# Nanobody changes against a NIPSNAP domain-containing protein

The starting design is a nanobody that sits against helices and neighboring strands of a NIPSNAP domain-containing protein from Pseudomonadota. All structures and effects here come from a structural model and, though plausible, have not been tested experimentally.

Target: MIVEMRTYSLTPGSVSKWLRLYEEKGFPVHKEILGNLIGYFHTEIGDVNEVIHMWGYESFEDRQQRRAQLAKHADWQAFLADALPILQTQQIKILSCATFSPIR

Starting nanobody: QVQLVESVGGLVQPGDSLRLSCAASGPDFDLNSFAWFRQVPGKEREFVSHINHKVKAFYADSVEGRFTISRDSAKRTVYLQMNTLAPEDTAAYYCAAVDPMALGRVGTIHVNSWGQGTLVTVSS

Structure prediction before any mutation:
């Protein structure tokens, strides 16, 4: 399993708005298509205008196929129309699991 | 599905200009972001240019000042104007639809779908 970690910085003060929007409009289709949410977090101390979420895939090819399917989905596009104005930056890391990790 | 079809490339002389186009079929052209990549045989695809959904453009250092990316919502088309072409610009050029949340320079990790590619040859 590979893990994608996505880190978004948001317009200051917008974390609660982002989380409500995502839960209502983004999460159902996101979970359905990507399938394996590891965790979805927001920063409590530090860079407080930030969400971090991680998704598991069988392979890089599995990720590419699922993300291509997500990109064309009408519900995802509707979420993006509302979400993109709040987004300031995005960072992506593709992670390998350590052998001792409880998630692998 | 977003399908991407590049225009026919060409053979040109050093210093010439060439414009590539990429017709994008599929829903919500305005919500998508687009990029051009290029590939020389035996090498990895490299980033050339990105135009995000807010019509902001980004360029690789090697092409900045010479290349211009643009988009036309009415024609559902992305363009790459390539000026002052040099032999080093010889490559297969690929149009790509990229993750709209990628707001700056992009890599292949951000690509959701690829065009078939078109060859541009600048004679030496």
């Amino acid at each position: 399993m590979i893990v994608e970690m996505r880190t978004y910085s948001l317009t200051p003060g917008s974390v609660s708005k982002w989380l409500r929007l995502y839960e209502e409009k983004g999460f159902p289709v996101h979970k359905e298509i990507l399938g394996n949410l590891i965790g979805y977090f927001h920063t409590e101390i530090g860079d407080v205008n930030e969400v971090i979420h991680m998704w598991g895939y069988e392979s890089f090819e599995d990720r590419q196929q699922r993300r291509a399917q997500l990109a064309k989905h009408a519900d995802w596009q509707a979420f993006l129309a509302d979400a993109l104005p709040i987004l300031q930056t995005q960072q992506i890391k593709i992670l390998s699991c350590a052998t001792f990790s409880p998630i692998r | 599905q977003v399908q991407l079809v590049e225009s026919v490339g060409g053979l040109v002389q050093p210093g010439d200009s060439l414009r590539l186009s990429c017709a994008a079929s599929g829903p919500d052209f305005d919500l998508n972001s687009f990029a051009w990549f290029r590939q020389v045989p035996g090498k990895e695809r490299e980033f050339v240019s990105h135009i995000n959904h807010k019509v902001k453009a980004f360029y690789a250092d090697s092409v900045e000042g010479r290349f211009t990316i643009s988009r036309d919502s009415a024609k559902r088309t992305v363009y790459l104007q390539m000026n002052t072409l040099a032999p080093e610009d010889t490559a297969a050029y690929y149009c790509a639809a990229v993750d709209p949340m990628a707001l700056g320079r992009v890599g292949t990790i951000h690509v959701n779908s690829w065009g078939q590619g078109t060859l541009v040859t600048v004679s030496s």

Numbering is sequential along each chain, with no antibody scheme. CDR3 supplies most of the interface. Its D99 forms salt bridges with target R6 and R67 and a hydrogen bond to Q90. Binder P100, M101 and L103 cover a largely nonpolar patch comprising target Y8, W18, L80, L84 and L87. The backbones of binder I109 and V111 hydrogen-bond to target R63 and Q64, and N112 rests against target A71. From CDR1, L31 meets target A81, and from CDR2, H53 meets target L84.

Each candidate is compared with its parent, the best design up to that point.

## L31Y and N112Q

L31Y with N112Q gives a large predicted loss, so the starting design remains the parent. The new side chains reach only the old partners, target A81 and A71, while binder M101 loses touch with target W18. These small shifts do not explain so steep a drop.

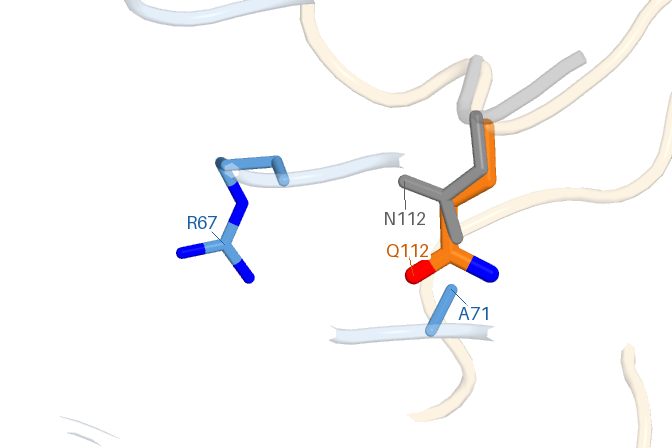
N112Q near target R67 and A71, with the old side chain gray, the new one orange and target residues blue. Each close-up shows one of several predicted models, with close polar atoms joined by dashes; the text counts only contacts that most of the models share.

## K54R and M101F

Combining K54R and M101F brings a predicted gain, and this candidate becomes the parent. In CDR2, K54 had no lasting partner, whereas R54 hydrogen-bonds to the backbone of target L84 and L87. F101 keeps the methionine's contacts and adds target L84 and Q90. Arginine offers more hydrogen-bond donors than lysine, and a rigid ring plausibly fills the nonpolar patch better, so either change may contribute.

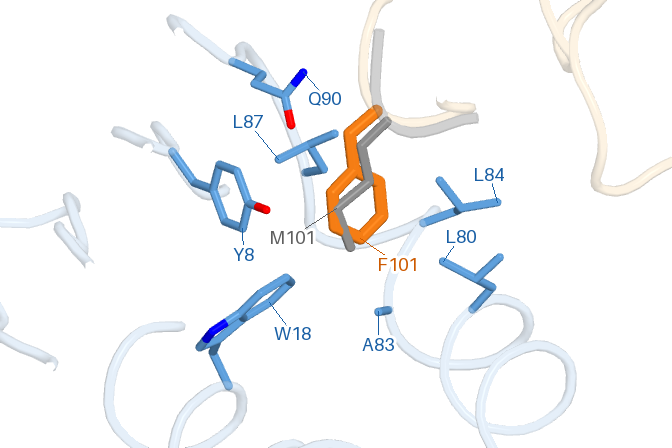
M101F among target Y8, W18, L80, L84, L87 and Q90.

## L31Y, G104N and I109F

A large predicted loss follows L31Y, G104N and I109F, and the parent stands. In the parent, L31 touches target A81, G104 has no consistent partner, and I109 lies against target I92 and I94. The model cannot place the candidate reliably, so the cause is unresolved.

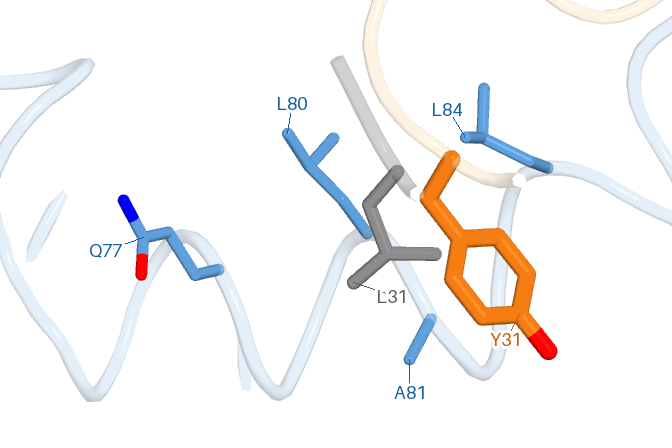
L31Y beside target Q77, L80, A81 and L84.

## R54N, D99N and L103I

R54N, D99N and L103I together produce a large predicted loss and are discarded. No dependable binding geometry emerges. Neutralizing D99 removes the charge that pairs with target R6 and R67, a likely cost. However, N54 may also be too short to reach the target backbone, and I103 reshapes the side chain facing target L87 and Q88.

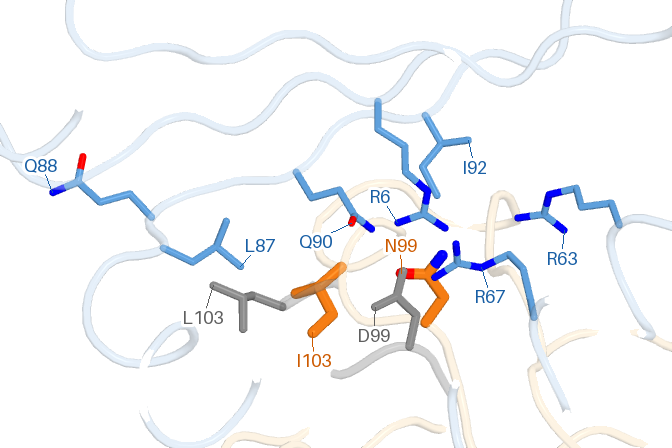
D99N and L103I laid onto the parent's pose, near target R6, R67, L87, Q88 and Q90.

## F101M, I109W and N112I

With F101M, I109W and N112I, the result is a predicted loss, leaving the parent in place. M101 gives up target W18, L84 and Q90, and neighboring P100 loses target L80. W109 retains the backbone bond to target R63 but leaves I92 and I94. Thinner nonpolar packing apparently outweighs what I112 adds, a contact with target A68 and a backbone bond to Q64.

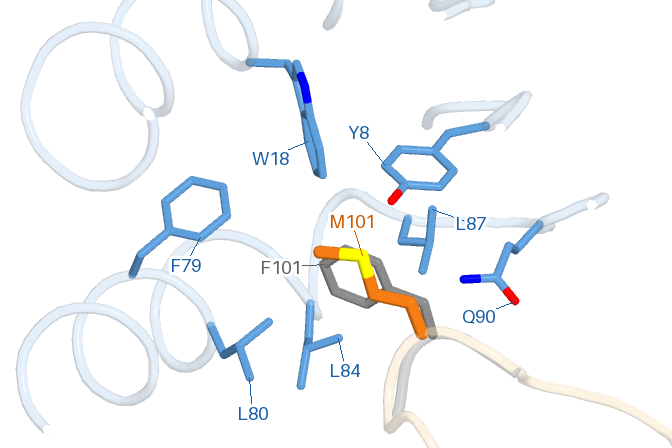
F101M among target Y8, W18, L80, L84, L87 and Q90.

## L103I, I109M and N112R

The candidate carrying L103I, I109M and N112R shows a large predicted loss and is dropped. Its placement is uncertain. The changes alter CDR3 side chains that faced target L87, I92 and A71, and R112 could bring positive charge near target R67. L103I also appeared in an earlier loss but has not been tested alone.

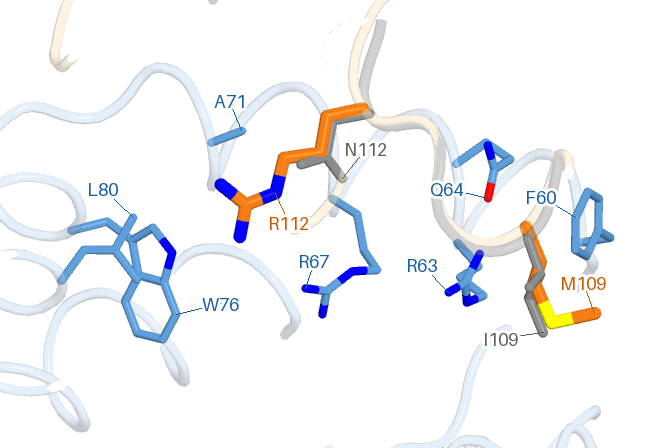
I109M and N112R laid onto the parent's pose, near target F60, R63, Q64, R67 and A71.

## L31Y and I109F

Pairing L31Y with I109F yields a predicted loss, and the parent is retained. Y31 still meets only target A81. F109 keeps its backbone bond to target R63 but trades I92 and I94 for F60, perhaps a poor exchange. The earlier candidate that also carried G104N fared worse, so that change is unfavorable in this background.

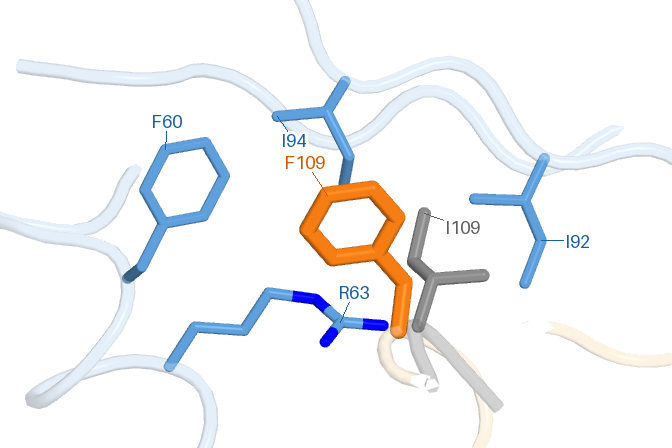
I109F near target F60, R63, I92 and I94.

## L31F and A102Y

L31F plus A102Y leads to a large predicted loss, and neither is kept. Aromatic rings replace the leucine at target A81 and an alanine that only grazed target Q90. Tyrosine may be too bulky beside the target's strands, although the model finds no reliable arrangement in which to check this.

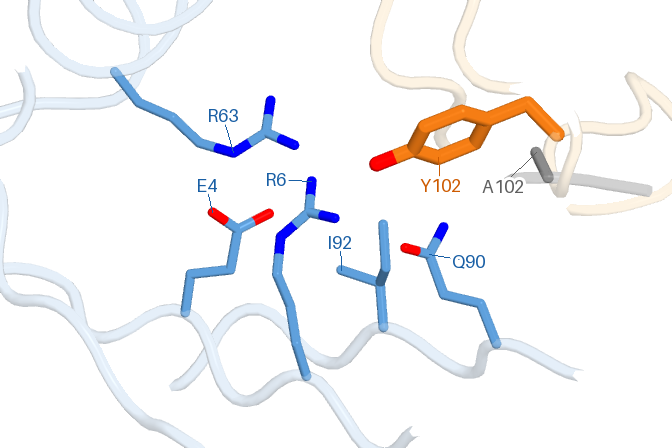
A102Y laid onto the parent's pose, near target E4, R6, R63, Q90 and I92.

## R54K, F101R and I109V

For R54K, F101R and I109V, the predicted loss is large, and the parent stays. The complex is poorly defined. R101 would put a charge into the nonpolar patch near target R6, which is probably costly. The candidate also gives up the arginine that bonded to the target backbone and shortens the side chain facing target I92 and I94.

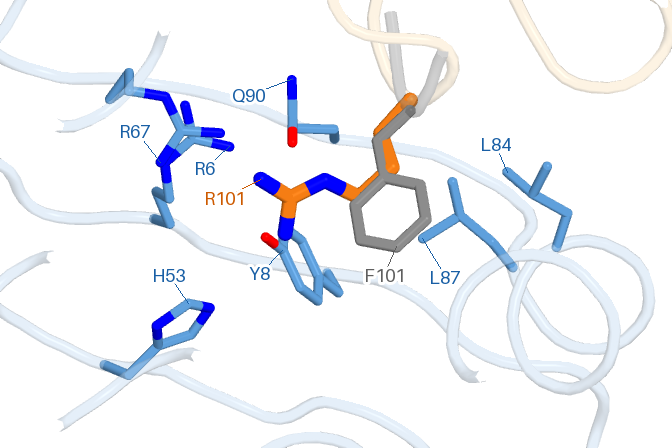
F101R laid onto the parent's pose, near target R6, Y8, R67, L84, L87 and Q90.

## P27L, A102I and N112T

P27L, A102I and N112T deliver a predicted gain and define the next parent. I102 lies against target Q90 and I92, where alanine hardly reached, and binder D28 acquires a backbone hydrogen bond to target Q77. L27 still only brushes target Q77, and T112 stays at A71. D99 and F101 lose their links to target Q90, and I109 leaves I94. Added packing from I102 is a plausible, though not isolated, source of the gain.

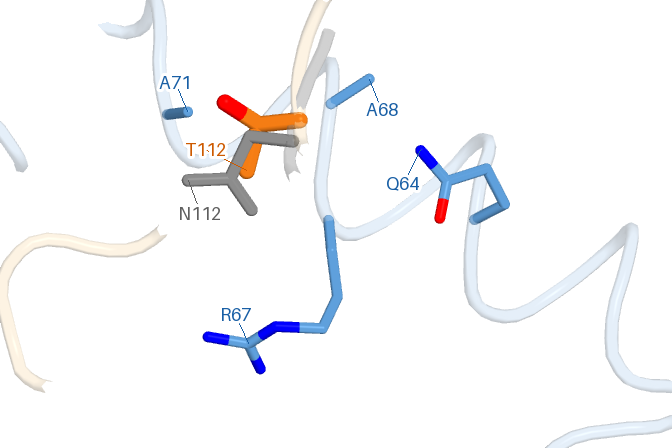
N112T beside target Q64, R67, A68 and A71.

## N32L, I102A and I109E

Introducing N32L, I102A and I109E causes a large predicted loss, so the parent is unchanged. L32 drops the asparagine's faint contacts with target Q77 and L80. A102 releases target I92 and scarcely reaches Q90, which F101 touches again. E109 keeps the backbone bond to target R63 but forms no salt bridge and sits against nonpolar I92. Weaker packing and a poorly matched charge may both matter.

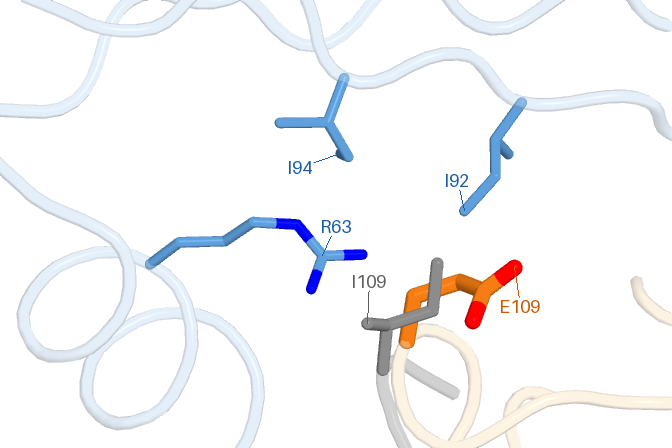
I109E near target R63, I92 and I94.

## L27H and L103W

L27H and L103W are rejected after a large predicted loss. The model settles on no clear docking. L27 was marginal to the interface, whereas L103 rested against target L87, so the bulky tryptophan is the more likely problem.

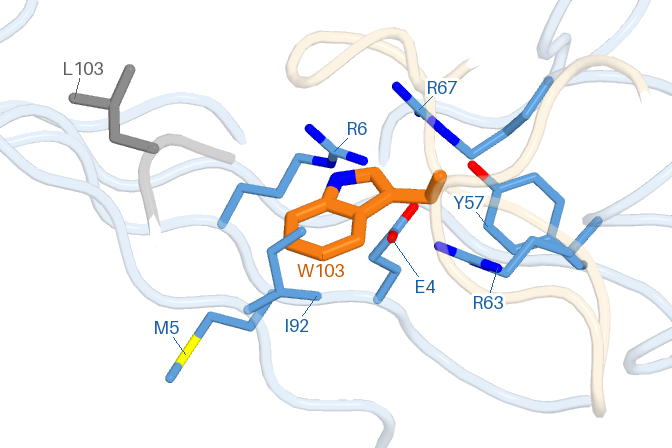
L103W laid onto the parent's pose, near target E4, R6, Y57, R63, R67 and I92.

## D28N, L31W and P100Q

The set D28N, L31W and P100Q incurs a large predicted loss and is not adopted. Its position on the target is unreliable. Q100 replaces a rigid, nonpolar ring that lay against target L80 and L84, possibly loosening CDR3. W31 adds bulk at target A81, while N28 could in principle preserve the backbone bond to target Q77.

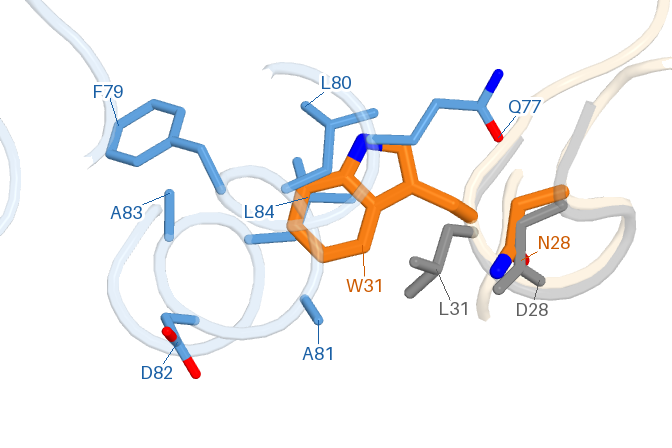
L31W and D28N laid onto the parent's pose, near target Q77, L80, A81 and L84.

## L31Y, G104N and H110D

A predicted gain comes from L31Y, G104N and H110D, making this candidate the parent. Y31 now spans target L80, A81 and L84, and N104 hydrogen-bonds to target Q90, which glycine did not engage. Position 110 shifts from a slight touch of target I92 to one of R63. D110 may suit that positive neighborhood, though it forms no salt bridge. L31Y and G104N both appeared in earlier losses, so their value seems to depend on the surrounding sequence.

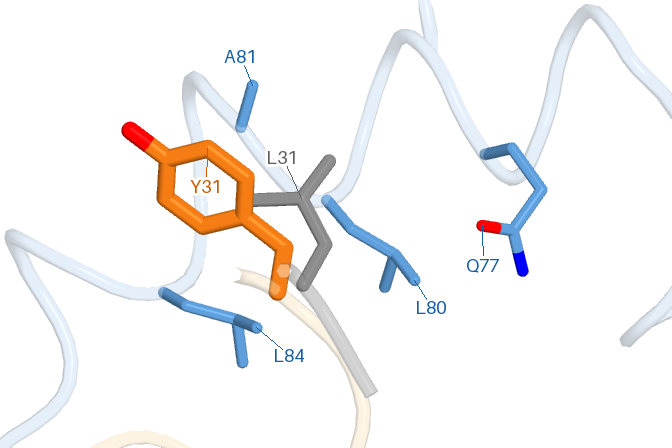
L31Y beside target Q77, L80, A81 and L84.

## N32H, H53W and T112V

N32H, H53W and T112V amount to a predicted loss, and the parent holds. H32 touches target Q77 and L80 but lacks the hydrogen bond that N32 makes to Q77 in the parent. W53 adds target P85, and V112 stays at A71. Nearby contacts shuffle: Y31 leaves target L80, R54 moves a backbone bond from target L84 to Q88, F101 exchanges target W76 for W18, and binder G26 bonds to target Q77. With contacts both made and broken, no single cause stands out.

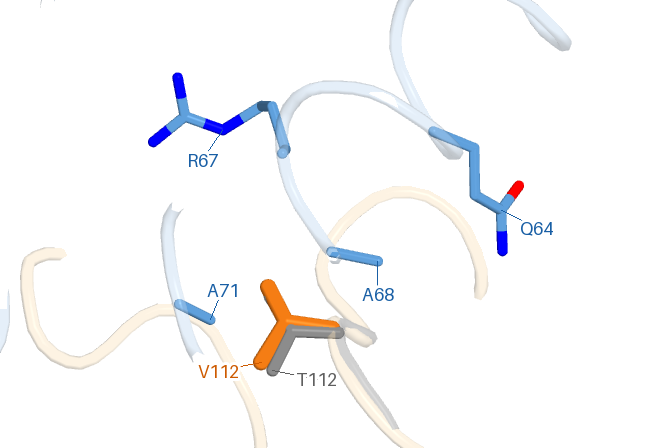
T112V beside target Q64, R67, A68 and A71.

## L103T, N104S and D110E

Making L103T, N104S and D110E results in a large predicted loss, and the candidate is set aside. No trustworthy complex is obtained. Threonine offers less nonpolar surface to target L87, and serine may fall short of the hydrogen bond to target Q90. E110 preserves the charge near target R63.

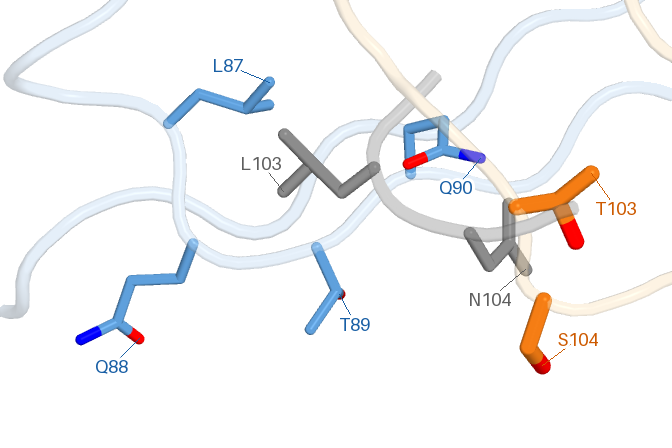
L103T and N104S laid onto the parent's pose, near target L87, Q88, T89 and Q90.

## N32D, F101W and D110Q

N32D, F101W and D110Q register a large predicted loss and go no further. The binding mode is left undetermined. Tryptophan may overfill the site where F101 meets target Y8, W76, L80, A83, L84 and L87. D32 also changes the hydrogen-bond partner of target Q77, and Q110 removes the charge near target R63.

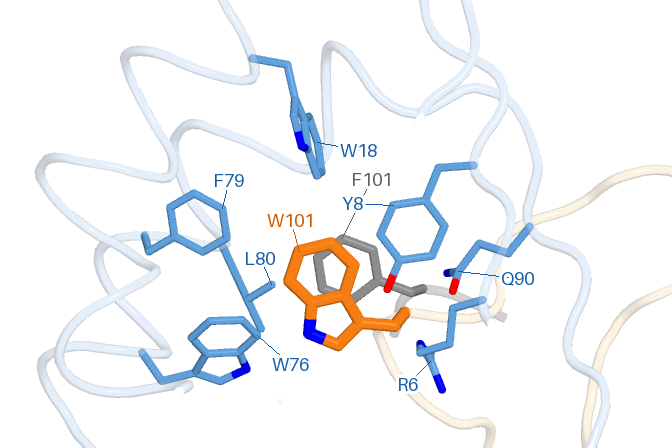
F101W among target R6, Y8, W18, W76, L80 and Q90.

## F101M, I102A and T112D

Under F101M, I102A and T112D, the model returns a large predicted loss, and the parent is kept. M101 retains only target L84 and L87, A102 releases target I92, and Y31 loses target L80. D112 gains a salt bridge with target R67, and L103 and I109 pick up contacts, but these apparently cannot offset the depleted central packing.

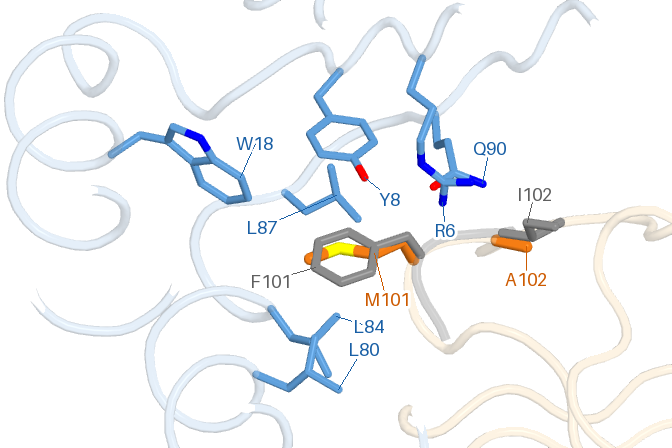
F101M and I102A near target Y8, W18, L80, L84, L87 and Q90.

## The resulting design and what the target favors

The best design carries P27L, L31Y, K54R, M101F, A102I, G104N, H110D and N112T. It shows a large predicted gain over the start, and its interface is modelled with confidence.

Final nanobody: QVQLVESVGGLVQPGDSLRLSCAASGLDFDYNSFAWFRQVPGKEREFVSHINHRVKAFYADSVEGRFTISRDSAKRTVYLQMNTLAPEDTAAYYCAAVDPFILNRVGTIDVTSWGQGTLVTVSS

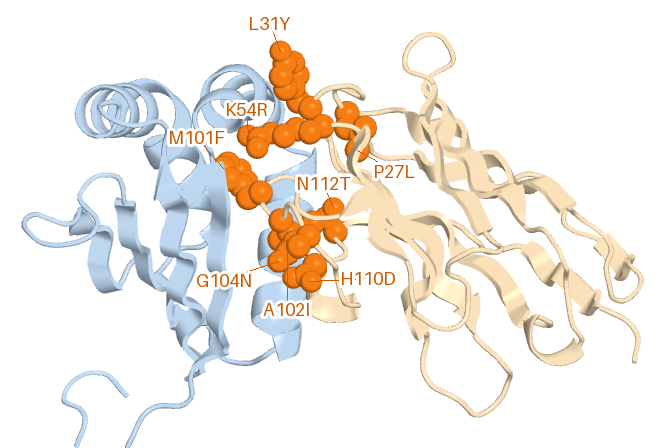
The final complex, with the target pale blue, the binder pale orange and side chains that differ from the start as orange spheres.

Because changes came in groups, preferences at single positions are inferences. The predictions favor a nonpolar CDR3 center: P100 against target L80 and L84, F101 in the patch around target Y8, L80 and L87, I102 against target I92, and L103 against target L87. Polar anchors surround it, with acidic D99 pairing with target R6 and R67, R54 bonding to the target backbone, N32 to target Q77 and N104 to target Q90. Y31 can extend the packing in a suitable background, and the backbones of I109 and V111 hold target R63 and Q64.

The predictions argue against neutralizing D99, placing methionine, arginine or tryptophan at 101, or putting alanine or tyrosine at 102. Every candidate that replaces L103 or I109 also shows a predicted loss. At 112, a compact threonine suffices, and extra contacts there do not appear to compensate for weaker packing at the center.